# Substitutions in a minibinder against a SPOR domain protein

The target, a SPOR domain-containing protein from Wielerella bovis: MMKKYLFAWILGMGFSIANAQDVVIQVGAFADLSLAKQQAEKVRAMNVPVRIYALRMKNDTRLYRVRTAPIMREKAIPIANRLRQNKVEVILVPR

The starting binder, 64 residues long: SDEERRLRRVAREIKEAFERQKKEGVNLLAALLRLLRKYKDDPDARAVIKGAIKYISGAKPFVQ

Predicted starting complex, target first:
């Protein structure tokens, strides 16, 4: 009896690593900022808040990524599935 | 070997996707995900493509 509460406590600690389970939904990557803005507007029209984040590439060029804020993985999965059903390619990226 | 030739082809297709992004303004993420689906039955090719996706996303993504 006491051992099963210890296992439940250990499993609860594993689930309470919530920051390791927070994810970002990325919906695009563009060299052209205006195309990133067009993608952001498309995704926002589907009631998914996104922002554009620049990534500095090794060749000193920029890649404009269109992504959500960090959200719980369990909440991100249905959002990603809805975007995919509407032909928006997405990935889930750990925070 | 056949595997080496196949992996060189995958690397070339990834490079072409990056070049098309610059020339045509395509969504690079979408292009790499389409490429990943093309190689659905090739774990080694998929590992290379997932590396490119990791590069443009900044972290290892959850991708099947």
């Amino acid at each position: 009896m006491m051992k099963k509460y210890l296992f439940a406590w250990i499993l609860g600690m594993g689930f309470s690593i919530a920051n390791a389970q927070d994810v970002v939904i990325q919906v695009g990557a563009f060299a052209d900022l205006s195309l990133a803005k067009q993608q952001a507007e498309k995704v926002r029209a589907m009631n998914v808040p996104v922002r554009i984040y620049a990534l500095r590439m090794k060749n000193d060029t920029r890649l404009y990524r269109v992504r959500t804020a960090p959200i719980m993985r369990e909440k991100a999965i249905p959002i990603a599935n809805r975007l995919r059903q509407n032909k928006v390619e997405v990935i889930l990226v750990p925070r | 070997s056949d595997e080496e030739r196949r992996l060189r082809r995958v690397a070339r297709e990834i490079k072409e996707a990056f070049e098309r992004q610059k020339k045509e303004g395509v969504n690079l993420l979408a292009a790499l995900l389409r490429l990943l689906r093309k190689y659905k039955d090739d774990p080694d090719a998929r590992a290379v493509i997932k590396g490119a996706i990791k590069y443009i996303s900044g972290a290892k993504p959850f991708v099947q």

The site lies mostly on the target's strands. It includes the stretch from Q26 to F30, the nearby M57, L63, R65 and R67, and the run from E89 to P94. The binder meets it mainly with its second and third helices, the loop before helix 2, and its tail.

All structures and outcomes here are computed predictions, judged at the interface, and none is measured. Each variant is made from the current lead, the best design so far, and compared with it.

## F18Y, N27A and A59G

Q: Binder N27, in a loop, hydrogen-bonds to the backbone of target A29 and rests on target F30. Binder F18 grazes target M57, and binder A59 grazes target V93 and P94. Do F18Y, N27A and A59G reduce the binder's hold?

A: Yes, the predicted hold is greatly reduced, and no reliable pose emerges. Alanine cannot make asparagine's side-chain hydrogen bond, a plausible cause, though any of the three substitutions could contribute.

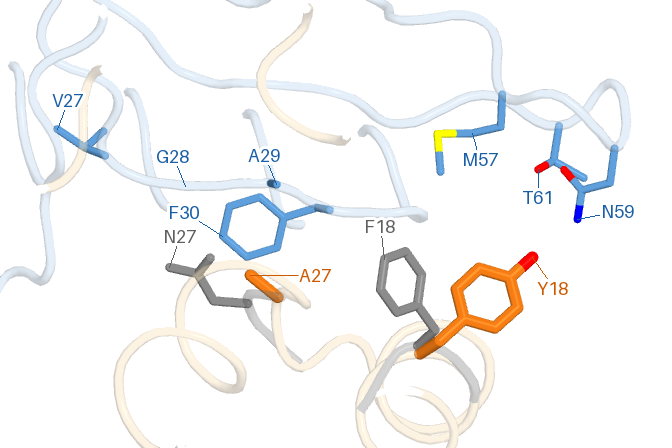
N27A and F18Y, overlaid on the earlier pose near target A29, F30 and M57, with old side chains gray, new ones orange and target residues blue. These views use one predicted model apiece and draw its polar contacts as dashes; the description keeps to bonds found in a majority of the models.

## L28F, R37H and F62L

Q: Binder L28 pairs backbones with target A29, and binder R37 forms a salt bridge with target E89. Binder F62 lies against target V23, R73, L92 and P94. How do L28F, R37H and F62L compare with the current lead?

A: They probably underperform it by a wide margin. Binder F28 keeps the backbone bond and reaches target L63, but H37 loses the salt bridge and L62 loses target V23 and R73. Shorter, mostly uncharged histidine seems a poor partner for glutamate, though its share of the loss is unknown.

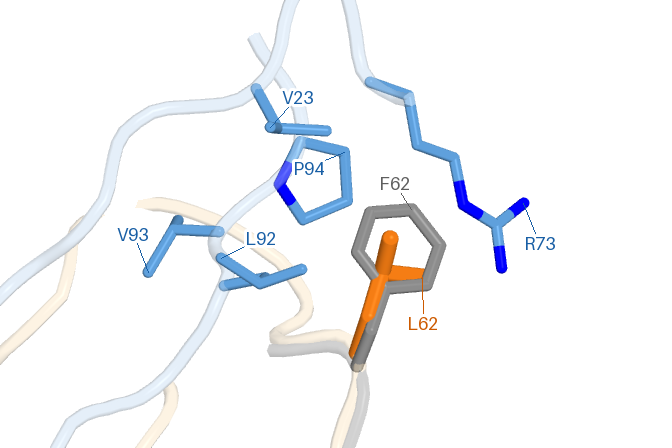
F62L beside target V23, R73, L92 and P94.

## N27T, L28Y and F62D

Q: Binder N27 and L28 both hydrogen-bond to target A29, and binder F62 does so to target L92. Where does a variant with N27T, L28Y and F62D rank?

A: Far below the current lead in predicted binding, with no dependable pose. Aspartate would put a charge against a largely nonpolar patch, and threonine may fall short of asparagine's reach. The effects cannot be separated here.

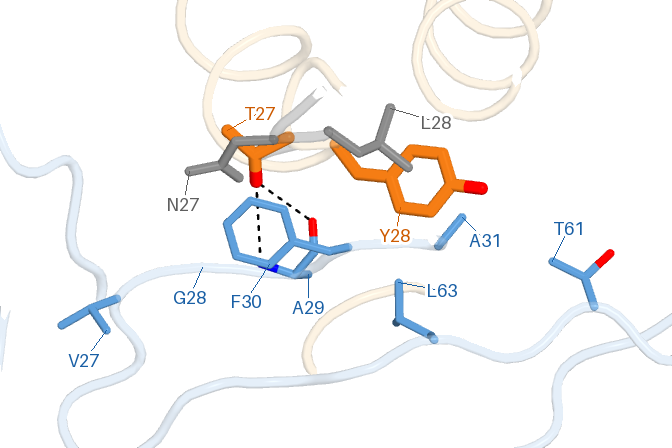
N27T and L28Y near target A29, F30 and L63.

## N27Y

Q: Binder N27 touches target F30 and bonds to the backbone of target A29. Does N27Y alone loosen the hold?

A: Yes, the modelled hold is much weaker, and the binder finds no convincing placement. Every replacement tried here accompanies a lost pose, which suggests that asparagine's compact amide suits the exposed target backbone.

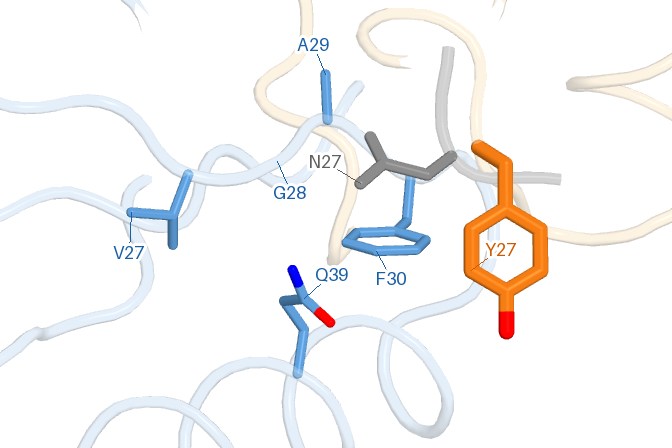
N27Y, overlaid on the earlier pose, near target A29, F30 and Q39.

## P61V

Q: Binder P61, in the tail, sits against target I91. How does P61V fare against the current lead?

A: It probably does much worse. Valine makes no lasting contact, and neighboring binder F62 loses target V23, R73 and its backbone bond to L92. Proline's rigid ring likely holds the tail in shape for that pairing.

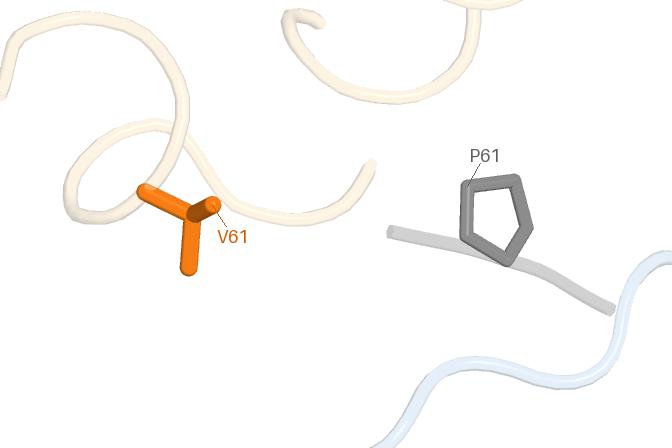
P61V, with the old binder overlaid on the new pose and no target residue close enough to draw.

## A30D

Q: Binder A30, on helix 2, lies against target E89. Where does A30D rank?

A: Below the current lead in predicted binding. Aspartate still touches target E89, so the likely cost is repulsion between two negative charges.

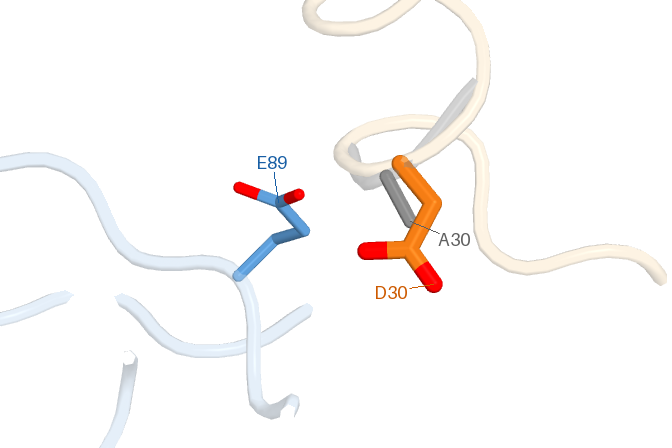
A30D beside target E89.

## L33M, I56T and A59V

Q: Binder L33 covers target E89 and I91, binder I56 meets target L63, and binder A59 brushes target V93 and P94. Do L33M, I56T and A59V weaken the hold?

A: Yes, the predicted hold drops sharply, leaving no trustworthy pose. Threonine offers less nonpolar surface than isoleucine, and methionine is more flexible than leucine, but no single substitution can be blamed.

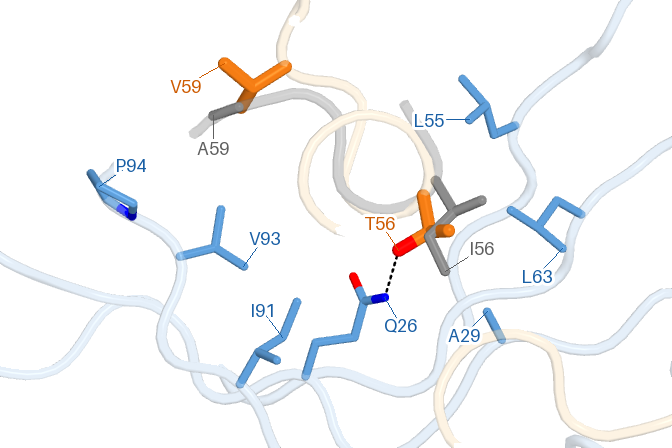
I56T and A59V near target L63, V93 and P94.

## L33T

Q: Binder L33 extends from helix 2 to target E89 and I91. How does L33T alone compare with the current lead?

A: It probably falls far short, and the pose becomes uncertain. Threonine is shorter, more polar and less suited to a helix. Since the methionine variant also loses its pose, leucine's particular shape may matter.

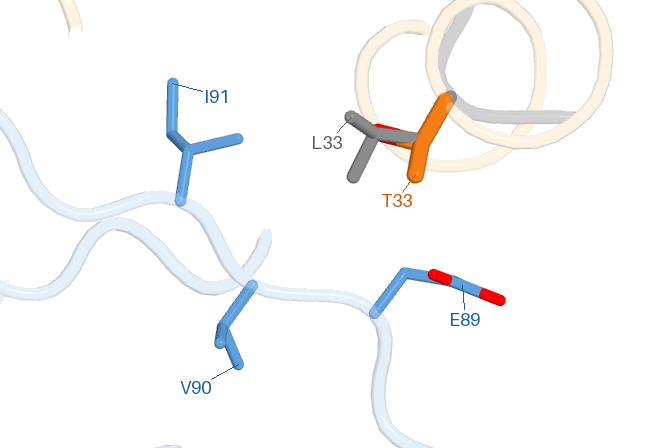
L33T near target E89, V90 and I91.

## F62L

Q: Binder F62 spans target V23, R73, L92 and P94. Where does F62L rank on its own?

A: Below the current lead in computed binding. Leucine keeps the backbone bond and the contacts with target L92 and P94, but misses V23 and R73. Binder V63 also leaves target I91. An aromatic ring apparently covers this patch better.

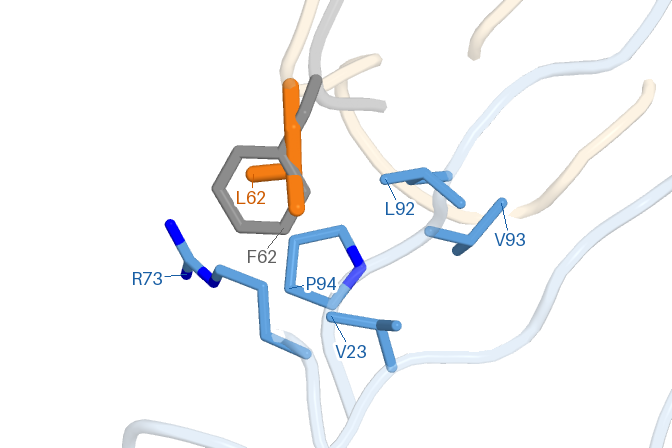
F62L among target V23, R73, L92, V93 and P94.

## S57Y

Q: Binder S57, on helix 3, touches target V93, and its backbone hydrogen-bonds to target R65 and R67. Does S57Y reduce the hold?

A: Yes, the predicted hold is greatly reduced, with no credible pose. A large ring probably cannot fit where the helix comes this close to the target.

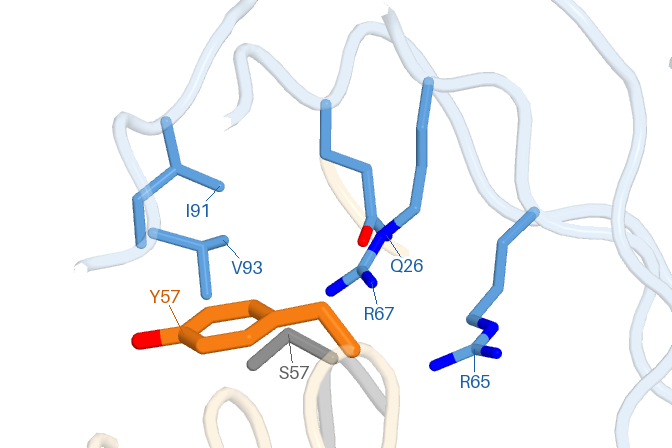
S57Y near target R65, R67 and V93.

## L29S

Q: Binder L29, on helix 2, nestles against target Q26, V27, G28 and I91. How does L29S measure up?

A: It probably underperforms the current lead. Serine hydrogen-bonds to target Q26 and still touches G28, but loses V27 and I91, while other contacts shift. The new bond seems not to repay the lost nonpolar packing.

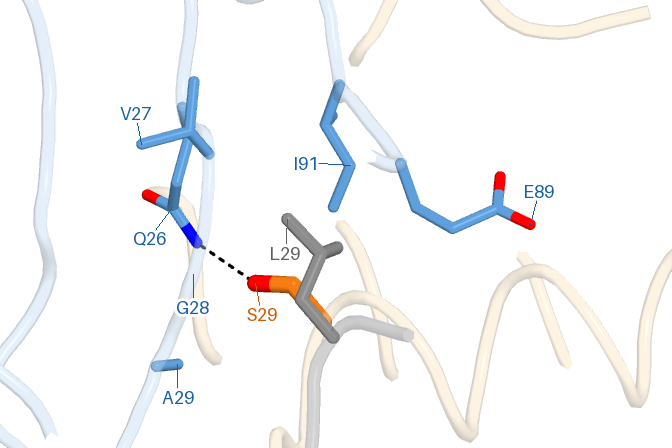
L29S near target Q26, V27, G28 and I91.

## L28Y

Q: Binder L28 rests on target A29 and bonds to it backbone to backbone. Where does L28Y rank on its own?

A: Below the current lead in predicted binding. The backbone bond survives and tyrosine reaches target L63, but binder Q21 loses target A31. The ring may nudge its neighbors aside, consistent with the poorer showing of every variant with an aromatic residue here.

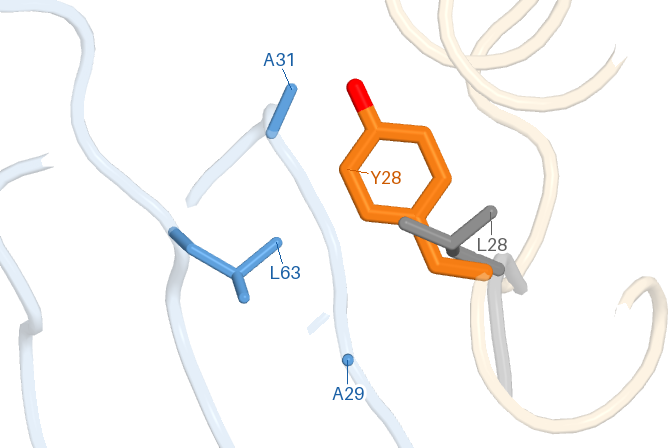
L28Y near target A29, A31 and L63.

## I53L

Q: Binder I53, on helix 3, only skims target I91. Does I53L reduce the hold?

A: No, the predicted hold becomes firmer, and this variant becomes the current lead. Leucine makes no persistent target contact, so the contacts do not explain the gain. It may suit the helix or the binder's own packing better.

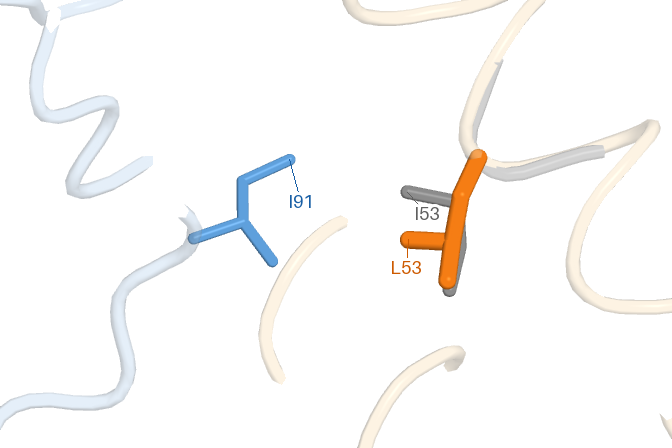
I53L near target I91.

## Y55K

Q: Binder Y55, also on helix 3, leans on target M57. How does Y55K compare with the current lead?

A: It probably outperforms it, and is carried forward with I53L. Lysine merely brushes target L55, and binder V63 loses target I91. The ring's contact appears dispensable, but the reason for the gain is unclear.

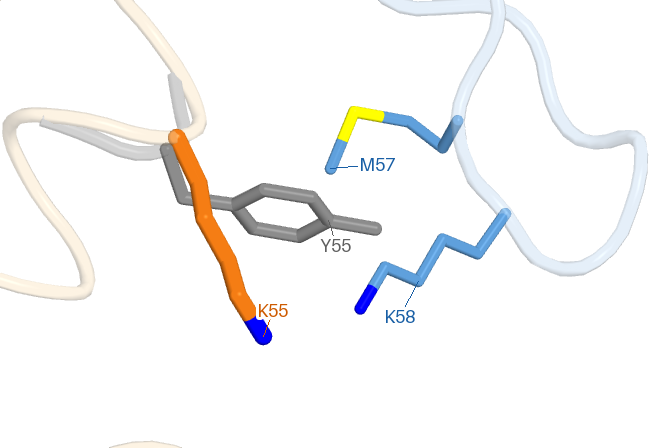
Y55K near target M57 and K58.

## Q21A, K60P and F62Y

Q: Binder Q21 touches target A31 and hydrogen-bonds to its backbone. Binder K60 grazes target P94, and binder F62 lies on target V23, L92 and P94. Where do Q21A, K60P and F62Y rank together?

A: Above the current lead in predicted binding, so all three are kept. Tyrosine preserves phenylalanine's contacts, while binder A21 and P60 hardly meet the target. Binder L28 gains target L63 and binder V63 regains target I91, although binder N27 loses a bond to the backbone of target V27. A second proline may stiffen the tail, but no substitution can be credited individually.

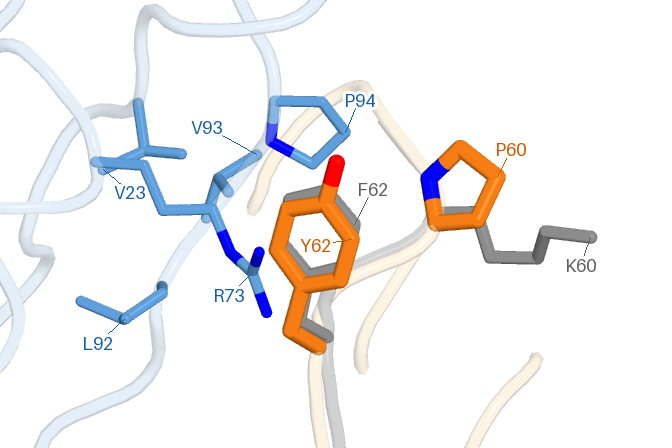
F62Y and K60P near target V23, L92 and P94.

## F18Q, V26T and L28P

Q: Binder F18 skims target M57, and binder V26 skims target A29 and F30. Binder L28 touches target L63 and pairs backbones with target A29. Do F18Q, V26T and L28P reduce the hold?

A: Yes, the modelled hold is far weaker. The binder takes a different pose, in which none of the three new residues keeps a target contact. Proline has no backbone NH to donate and could break the pairing with target A29, though the other substitutions may contribute.

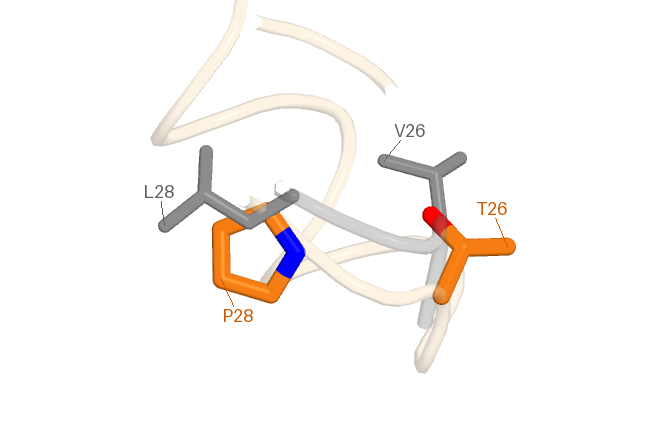
L28P and V26T, with the old binder overlaid on the new pose and no target residue close enough to draw.

## F18L, A30R and P60I

Q: Binder A30 meets target E89, while binder F18 and P60 graze target M57 and P94, respectively. How do F18L, A30R and P60I fare?

A: They probably about match the current lead, which stays. Binder L18 makes no regular contact and I60 still grazes target P94. Arginine touches target E89 without a salt bridge. It seems better tolerated than aspartate, as its charge would suggest, though opposing effects could cancel here.

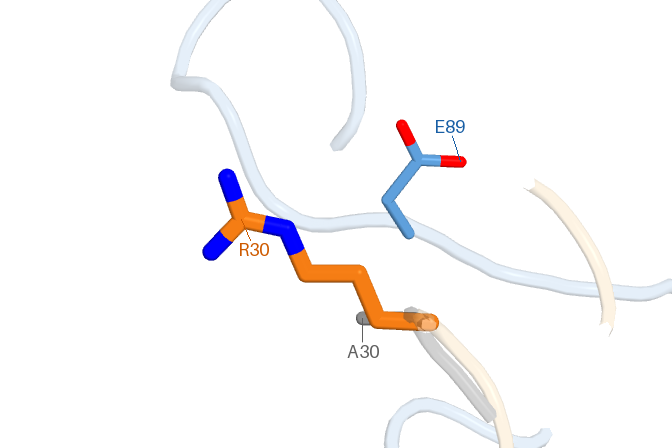
A30R beside target E89.

## I56Y, S57W and P60V

Q: Binder I56 touches target L63 and binder S57 touches target V93, with their backbones bonding to target Q26 and R67, respectively. Binder P60 brushes target P94. Where do I56Y, S57W and P60V rank?

A: Far below the current lead in predicted binding, without a reliable pose. Tryptophan likely crowds the interface, as tyrosine seems to at binder position 57, although I56Y and P60V are not tested alone.

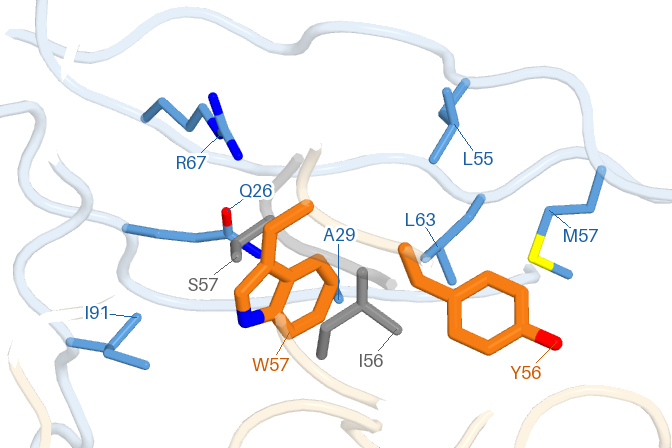
S57W and I56Y near target Q26, L63 and R67.

## What this target wants from a binder

The best design carries Q21A, I53L, Y55K, K60P and F62Y. It is predicted to bind far better than the start, with a confidently modelled interface.

Its sequence: SDEERRLRRVAREIKEAFERAKKEGVNLLAALLRLLRKYKDDPDARAVIKGALKKISGAPPYVQ

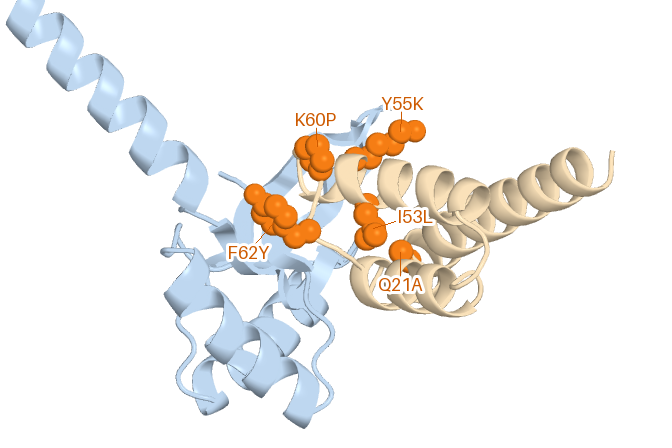
The final complex, with the target pale blue, the binder pale orange and side chains that differ from the start as orange spheres.

The predictions favor two backbone attachments. At target A29, they favor asparagine at binder position 27 and leucine at 28. At target L92, they favor an aromatic residue at binder position 62, covering target V23 and P94, with proline at 61 apparently shaping the tail.

Between these, they favor nonpolar packing on target I91 from binder L29 and L33, and a small residue at binder position 57. Binder I56 against target L63 and binder R37 against target E89 also look worth keeping, though neither is changed alone. The predicted gains come from leucine at binder position 53, lysine at 55 and the combined changes at 21, 60 and 62, mostly at the fringe of the interface.

The predictions disfavor an acidic residue facing target E89, rings at binder positions 27, 28 or 57, small polar replacements for binder L29 or L33, and loss of the proline at 61 or the aromatic ring at 62.